# Designing a nanobody against the LWR-salt protein

The target is the LWR-salt protein from Haloferacales.

Target sequence: MGLTYVFRVRFYLETAAGVHTDPREFETVVRVTPPEPGESGWMLFRDALWRGEVNDDVYARQLAESWLDVSVVACEFAELRTDEDALDDLREVIAANLDEFNAESVREVLHKYFGSAIHIKSNE

Starting nanobody, numbered sequentially along the chain: EVQLVESGGGLVQAGGSLRLFCAASGFTLSNRLIAWLRQAPGKRREWVALILAGGLTRYADSVKDRFTISRDNAKNTVSLQMNSLKPEDTAIYFCARATGGILDLWGQGTQVTVSS

Backbone model:
Amino acid sequence: MGLTYVFRVRFYLETAAGVHTDPREFETVVRVTPPEPGESGWMLFRDALWRGEVNDDVYARQLAESWLDVSVVACEFAELRTDEDALDDLREVIAANLDEFNAESVREVLHKYFGSAIHIKSNE
Amino acid sequence: EVQLVESGGGLVQAGGSLRLFCAASGFTLSNRLIAWLRQAPGKRREWVALILAGGLTRYADSVKDRFTISRDNAKNTVSLQMNSLKPEDTAIYFCARATGGILDLWGQGTQVTVSS
Repeated sequence: MGLTYVFRVRFYLETAAGVHTDPREFETVVRVTPPEPGESGWMLFRDALWRGEVNDDVYARQLAESWLDVSVVACEFAELRTDEDALDDLREVIAANLDEFNAESVREVLHKYFGSAIHIKSNE
Repeated sequence: EVQLVESGGGLVQAGGSLRLFCAASGFTLSNRLIAWLRQAPGKRREWVALILAGGLTRYADSVKDRFTISRDNAKNTVSLQMNSLKPEDTAIYFCARATGGILDLWGQGTQVTVSS
């Protein structure tokens, strides 16, 4: 189990003229695996989150639309799902790039963006 | 050139099972939202099941736990397994593709008739 962003996305479908459907709004859970460090978008949390929530509704909807190719009504952050090893890897990458976050510690970075939304699946 | 073709419909007894197929030509299904919808006589077309680009699925409450949508990328098809069929499932079943949230391509439909 690696590191995964979990979002709740509401989207809608439109039909061509003359076709009626019901309902048009849907809800789904989207799991996003972050890019490797150095690839575009690896710091998704910095760009998209604040204290465990999306920081900009418009940007969050645009991200969800790029993932699903549908019209998005809302995109909400649910949690960062991870195990201890993946979280340690994230901590190391944050530490190596700490100046990118204008923060004094890894703990500060994680709290600032994820808040209390980190969900760790320990060994069973 | 680009089209969807449904197949697998027919007459079945209540409690029976049937598997519908939606085959795409002229484009690939692997990164597309594909929907199954149905229309009973005198009723509006209603959604039944969705499969999104990432493989996520959603079902109408009336068919949840009885129907299963799945995608076969190698065959470029989406299927709808329908179990525990009821007379109220009788309808013409359509598959459709969404592009940017718009259902822009439809198949011709396949009739499913469930006798009591």

All structures and effects described here come from computational prediction, not from measurement.

## L52V

The starting nanobody is the first incumbent, the design each candidate is compared with. What happens when its CDR2 leucine 52 becomes valine?

Result: The candidate underperforms in silico. L52 packs against target F11, on a strand, and L68, in a helix. With valine, the model cannot place the nanobody reliably. Valine is still hydrophobic, but it may be too short to reach both partners.

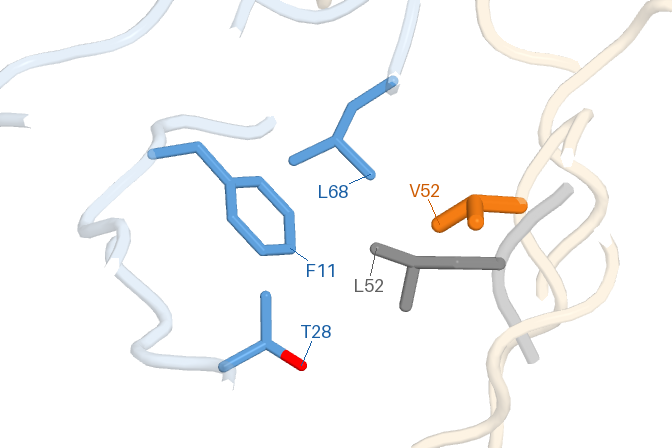
L52V beside target F11, T28 and L68, with the old side chain gray, the new one orange and target residues blue. Only one of the repeated predictions is pictured each time, with dashes for its possible hydrogen bonds; the text counts only contacts that most of the models share.

## L50K, L52N, G101Y and I102L

How does the nanobody respond to two polar residues in CDR2 and two substitutions in CDR3?

Result: Predicted binding is greatly reduced, and no dependable complex emerges. In the incumbent, L50 and L52 cover target F11, F26 and L68, G101 makes backbone hydrogen bonds with target E14 and D69, and I102 rests on E14. Polar groups probably suit the hydrophobic patch poorly, though the four effects cannot be separated.

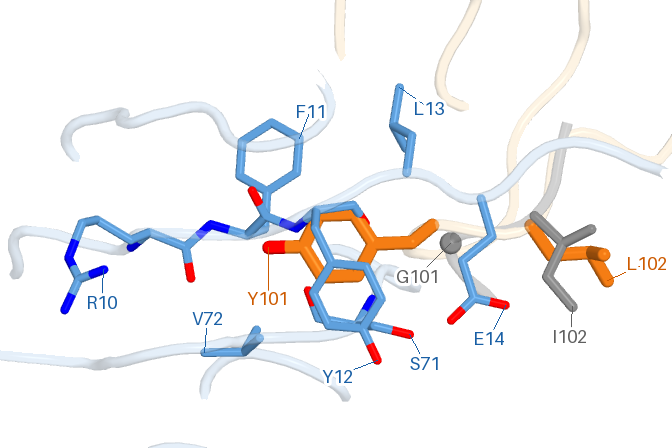
G101Y and I102L near target Y12, L13, E14 and S71, with the variant overlaid on the earlier design's pose.

## L52E, L56F, A98P and L103Y

What comes of combining an acid, a proline and two aromatic rings across CDR2 and CDR3?

Result: This combination underperforms in silico, and its placement is uncertain. Glutamate brings a charge to the position facing target F11 and L68, a plausible cost. The other changes replace L56, which lies on target T28 and V30, A98, which grazes L13 and D69, and L103, which meets E14 and T15. None can be blamed individually.

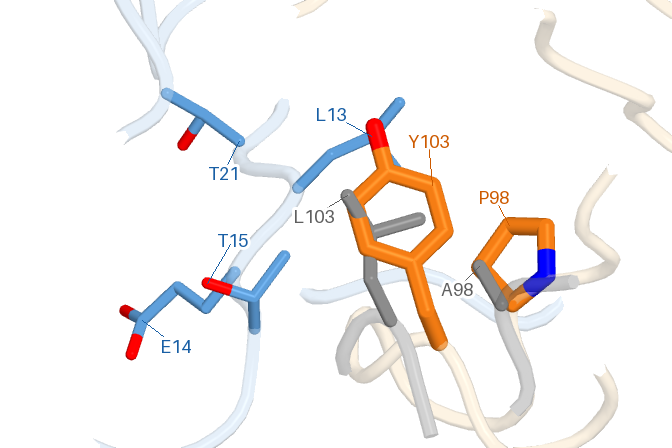
L103Y and A98P with target L13, E14, T15 and T21.

## L52N

Asparagine is close to leucine in size but polar. What does it do alone at binder position 52?

Result: Predicted binding is sharply reduced. No reliable pose replaces the one in which leucine touches target F11 and L68. Those side chains offer an amide no hydrogen-bond partners. Since valine costs less, hydrophobic character seems to matter here even more than reach.

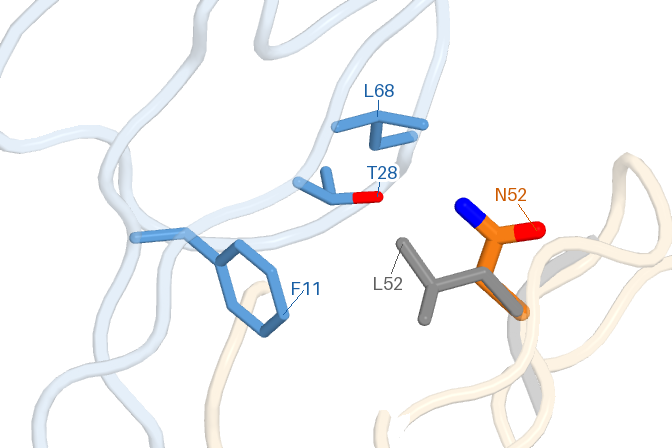
L52N near target F11, T28 and L68, with the variant superimposed on the earlier design's pose.

## G101F

What is the effect of phenylalanine in place of this CDR3 glycine?

Result: The candidate underperforms the incumbent in silico. G101 lies close enough to target E14 and D69 to pair backbone with backbone, whereas the variant has no convincing docked arrangement. A bulky ring may disturb that close approach.

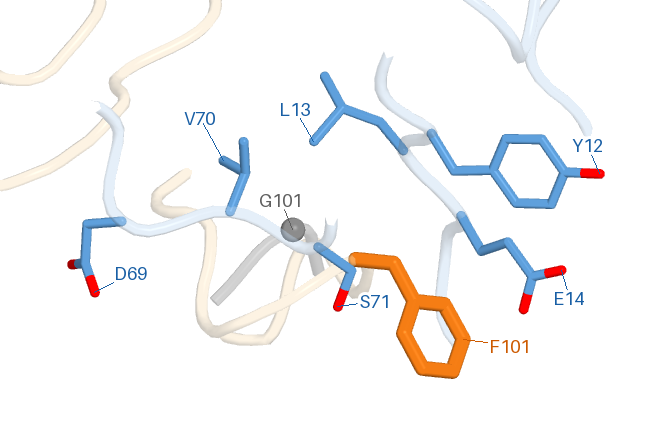
G101F among target Y12, L13, E14, D69, V70 and S71.

## L52V, R58K, G100R and I102N

How does valine 52 fare alongside lysine 58, arginine 100 and asparagine 102?

Result: Predicted binding is reduced, with the complex left uncertain. Besides L52, these changes replace R58, which hydrogen-bonds to the backbone of target E27, G100, whose backbone bonds to D69 and S71, and I102, which touches E14. L52V is already unfavorable alone, so little can be concluded about the other three.

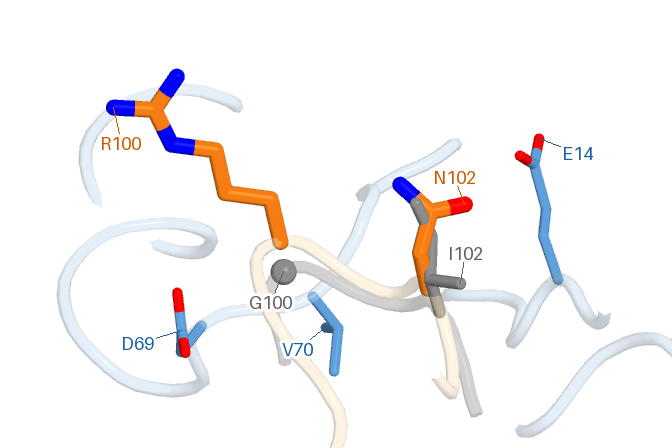
G100R and I102N with target E14, D69 and V70.

## L50S

What follows when CDR2 leucine 50 becomes a small, polar serine?

Result: The candidate underperforms by a wide margin in silico. L50 sits against the rings of target F11 and F26, and with serine the model finds no trustworthy pose. Serine probably leaves these rings poorly covered. Like position 52, this site appears to need a substantial hydrophobic side chain.

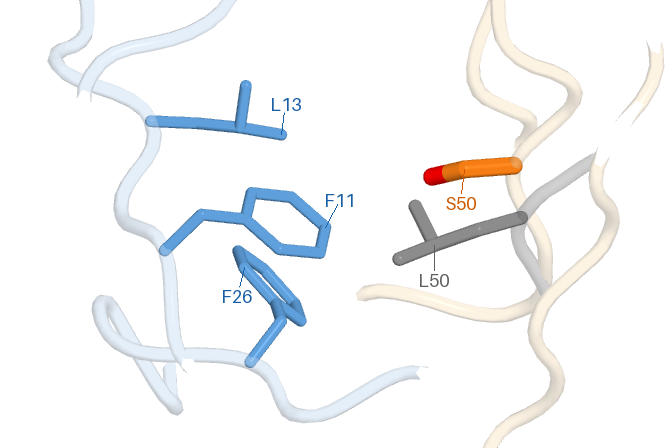
L50S beside target F11, L13 and F26.

## A98M

Binder A98, at the base of CDR3, only brushes target L13 and D69. What does a longer methionine do there?

Result: Predicted binding is reduced, and the nanobody's position becomes unclear. The faint original contacts do not explain the loss. Methionine may crowd the interface or shift the loop.

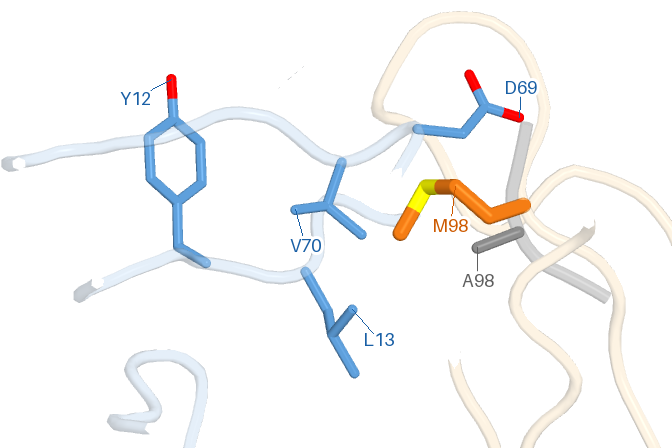
A98M near target Y12, L13, D69 and V70.

## L103G

What happens if CDR3 position 103 has no side chain?

Result: The glycine candidate underperforms in silico and yields no firm pose. L103 packs against target T15 and makes a backbone hydrogen bond with E14. Glycine could still form that bond, so the likelier costs are lost packing and a more flexible loop.

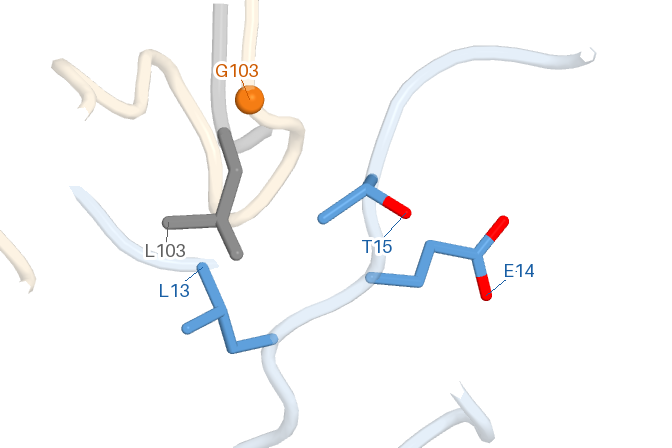
L103G with target L13, E14 and T15.

## R58M

How does uncharged methionine compare with arginine at CDR2 position 58?

Result: Predicted binding is improved, and this candidate becomes the incumbent. Arginine lies against target E27 and hydrogen-bonds to its backbone. Methionine gives up those contacts and packs against F11, F26 and T28. It thus joins the hydrophobic cluster around binder L50 and L52, which is apparently worth more than the polar contact.

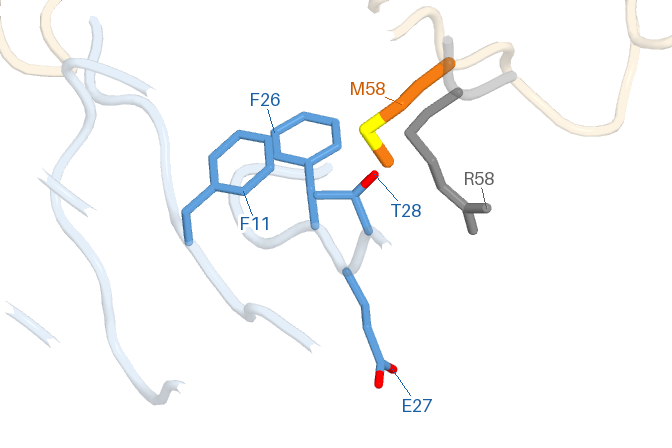
R58M beside target F11, F26, E27 and T28.

## L29F, T57A, M58R and I102F

What does arginine 58 do when accompanied by a further change in each CDR?

Result: Against the M58 incumbent, predicted binding is greatly reduced. Arginine recovers its bond to target E27 and keeps touching T28, but leaves F11 and F26. Binder L50 also loses contact with target L13. F102 packs against target E14, T15 and A16, where isoleucine only skimmed E14, while positions 29 and 57 make no lasting contact before or after. Losing methionine probably explains part of the drop, and the added CDR3 contacts do not offset it.

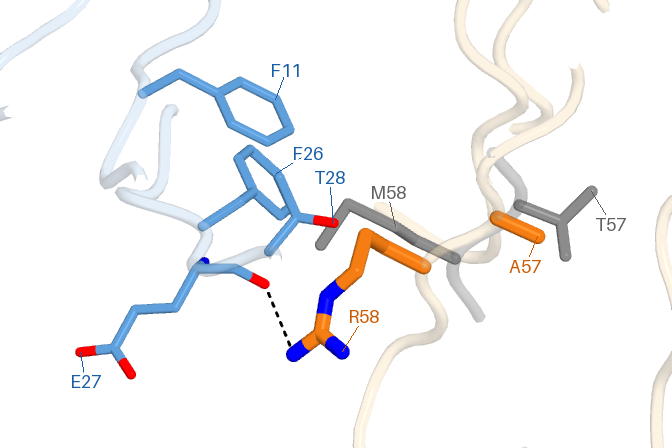
M58R and T57A with target F11, F26, E27 and T28.

## A53H

Binder A53, in CDR2, lightly touches the target helix at W67 and L68. What difference does histidine make?

Result: Predicted binding is essentially unchanged, so the incumbent stays. The histidine ring packs against target L68. There is evidently room for it, but the firmer contact brings no clear benefit alone.

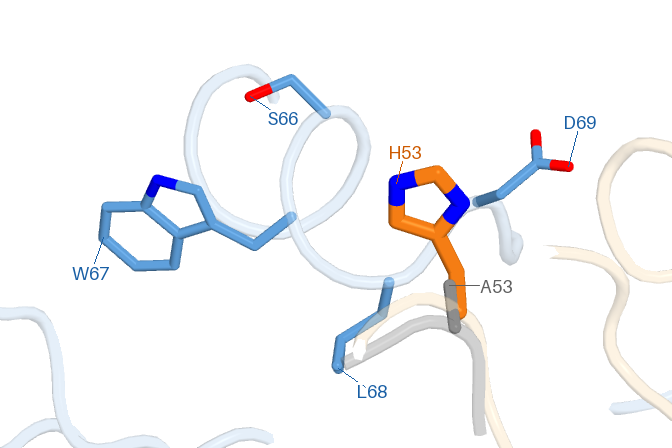
A53H near target S66, W67, L68 and D69.

## L103Q

How does polar glutamine compare with leucine at binder position 103?

Result: The two perform about equally in silico, and leucine is retained. Glutamine preserves the backbone bond with target E14 and the packing on T15. Elsewhere, binder R45 gains a backbone bond with target D22, and G100 one with D69. Taken with the glycine result, this suggests that position 103 needs a side chain but can accept a polar one.

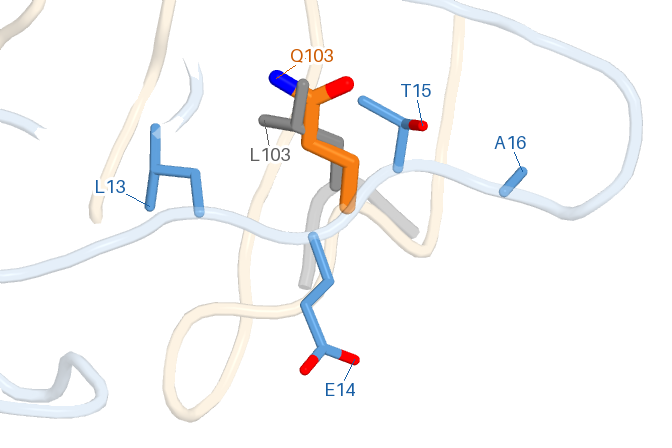
L103Q with target L13, E14, T15 and A16.

## G101N

What does asparagine do in place of binder G101?

Result: Predicted binding is about unchanged, and the change is not adopted. N101 keeps the backbone bond with target E14, hydrogen-bonds to the backbones of Y12 and S71 and to the S71 side chain, and packs against both residues. A compact amide seems to fit where phenylalanine does not. Its new bonds may only repay the cost of shedding water.

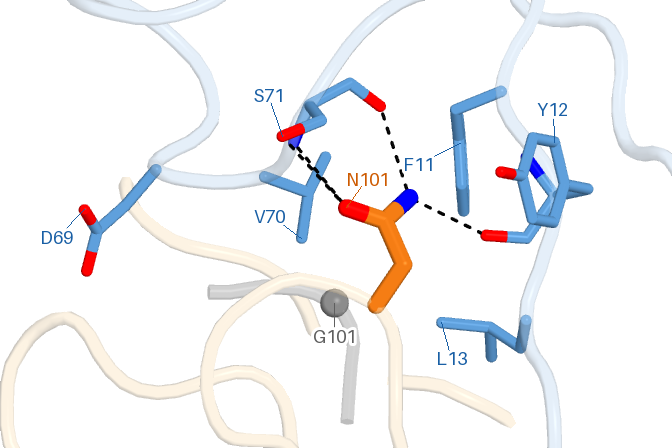
G101N among target F11, Y12, L13, D69, V70 and S71.

## A53H, G101N, L103Y and D104Y

What happens when histidine 53 and asparagine 101 are combined with two CDR3 tyrosines?

Result: The candidate outperforms the incumbent in silico, and all four changes carry forward. H53 packs against target L68 and D69, and N101 again bonds to the backbones of Y12, E14 and S71. Y103 keeps leucine's contacts with target E14 and T15 and also reaches L13 and T21. Position 104 has no steady contact with either side chain.

Elsewhere, binder R45 gains a backbone bond with target D22, while L50 loses F11 and L13, and L52 loses L68. The broad reach of Y103 is a plausible source of the gain, but it is not tested alone and may depend on the other changes.

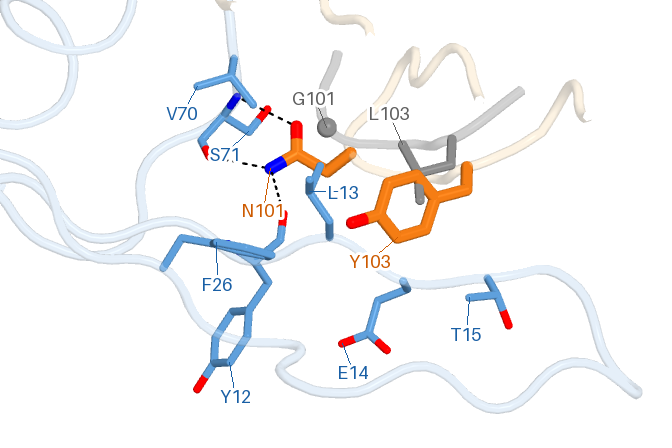
G101N and L103Y with target Y12, L13, E14, T15, F26, V70 and S71.

## L33Y, L56I, N101F and Y103F

How does the new incumbent respond to a change in CDR1, one in CDR2 and two phenylalanines in CDR3?

Result: Predicted binding is severely reduced, with no credible pose. In the incumbent, L33 packs against target L13, L56 against T28, and Y103 against L13, T15 and T21. Phenylalanine cannot make the side-chain hydrogen bonds of N101 and is unfavorable there in the starting design. That makes it a suspect, although the other changes may contribute.

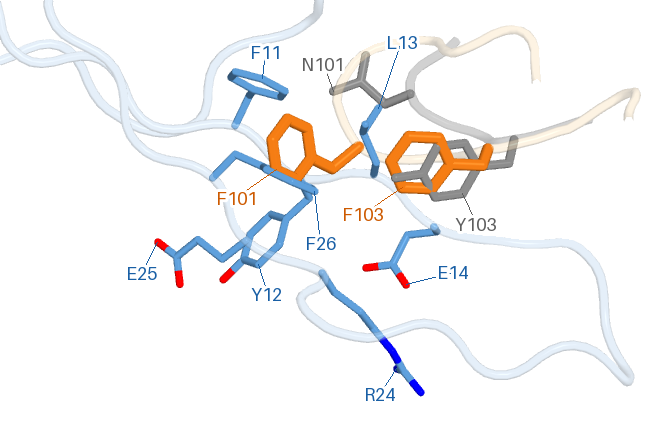
N101F and Y103F near target Y12, L13, E14 and F26, with the variant overlaid on the earlier design's pose.

## M58K

Lysine is long and flexible like methionine, but charged. How does it fare at binder position 58?

Result: It underperforms in silico, so M58 stays. Like arginine, lysine turns to target E27 and bonds to its backbone, giving up methionine's packing on F11, F26 and T28. Binder N101 gains a contact with target V70, without making up the difference. Both basic residues point to a preference for hydrophobic packing here.

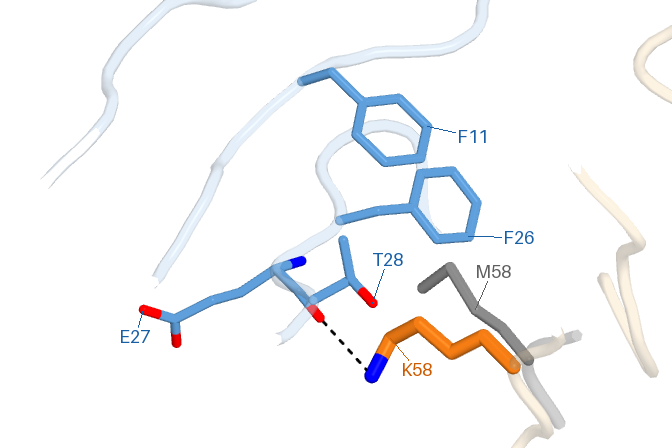
M58K beside target F11, F26, E27 and T28.

## Y104D

What is the effect of returning CDR3 position 104 to aspartate?

Result: Predicted binding is improved, making this candidate the incumbent. Neither residue touches the target consistently, so contacts do not explain the gain. Aspartate may support the loop's shape. The result also suggests that Y104 was carried along by the other three changes adopted with it.

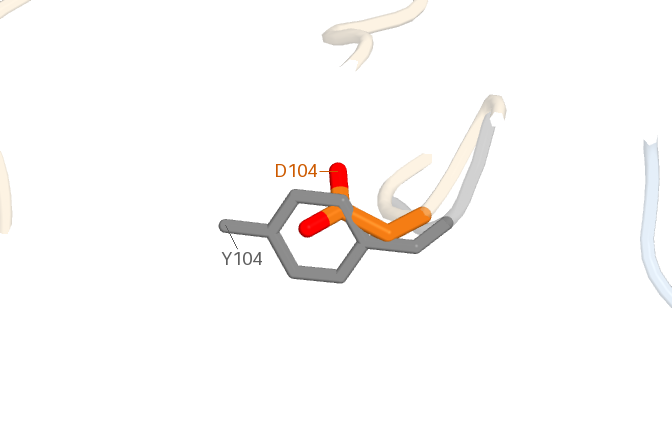
Y104D, with no target residue close enough to be drawn.

## The final design and what the target wants

The best design carries A53H, R58M, G101N and L103Y. It far outperforms the starting nanobody in silico, and its interface is predicted with confidence.

Final sequence: EVQLVESGGGLVQAGGSLRLFCAASGFTLSNRLIAWLRQAPGKRREWVALILHGGLTMYADSVKDRFTISRDNAKNTVSLQMNSLKPEDTAIYFCARATGNIYDLWGQGTQVTVSS

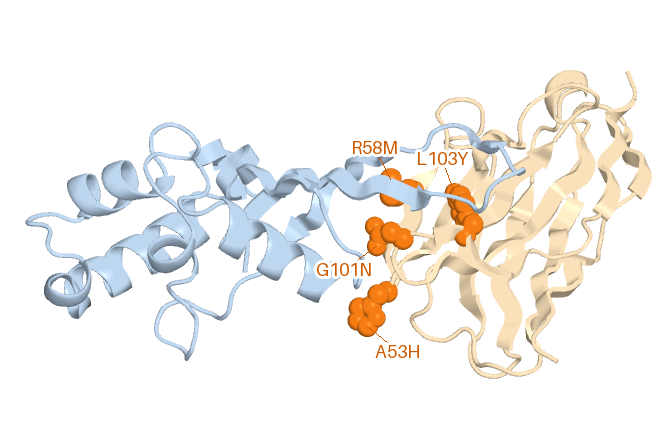
The final complex, with the target pale blue, the binder pale orange and side chains that differ from the start as orange spheres.

The predictions favor hydrophobic coverage of target F11, F26 and T28, supplied by binder L50, L52, L56 and M58. Leucine is preferred at 50 and 52, and methionine over arginine or lysine at 58. Nearby, H53 rests on target L68 and D69.

In CDR3, they favor backbone pairing with target E14 through positions 101 and 103. Position 101 suits glycine or a compact asparagine that bonds to target Y12 and S71. Position 103 needs a side chain, and tyrosine, together with H53 and N101, gives the best predicted combination. Aspartate is preferred to tyrosine at 104.

Binder L33 covers target L13, while framework residues L37, R44, R45, W47 and W106 engage the target from V19 to P23 and at F26, including a salt bridge from R44 to D22. The framework contacts are modelled but not tested by any change.

The predictions argue against small or polar residues at 50 and 52, positive charge at 58, methionine at 98, phenylalanine at 101 and glycine at 103.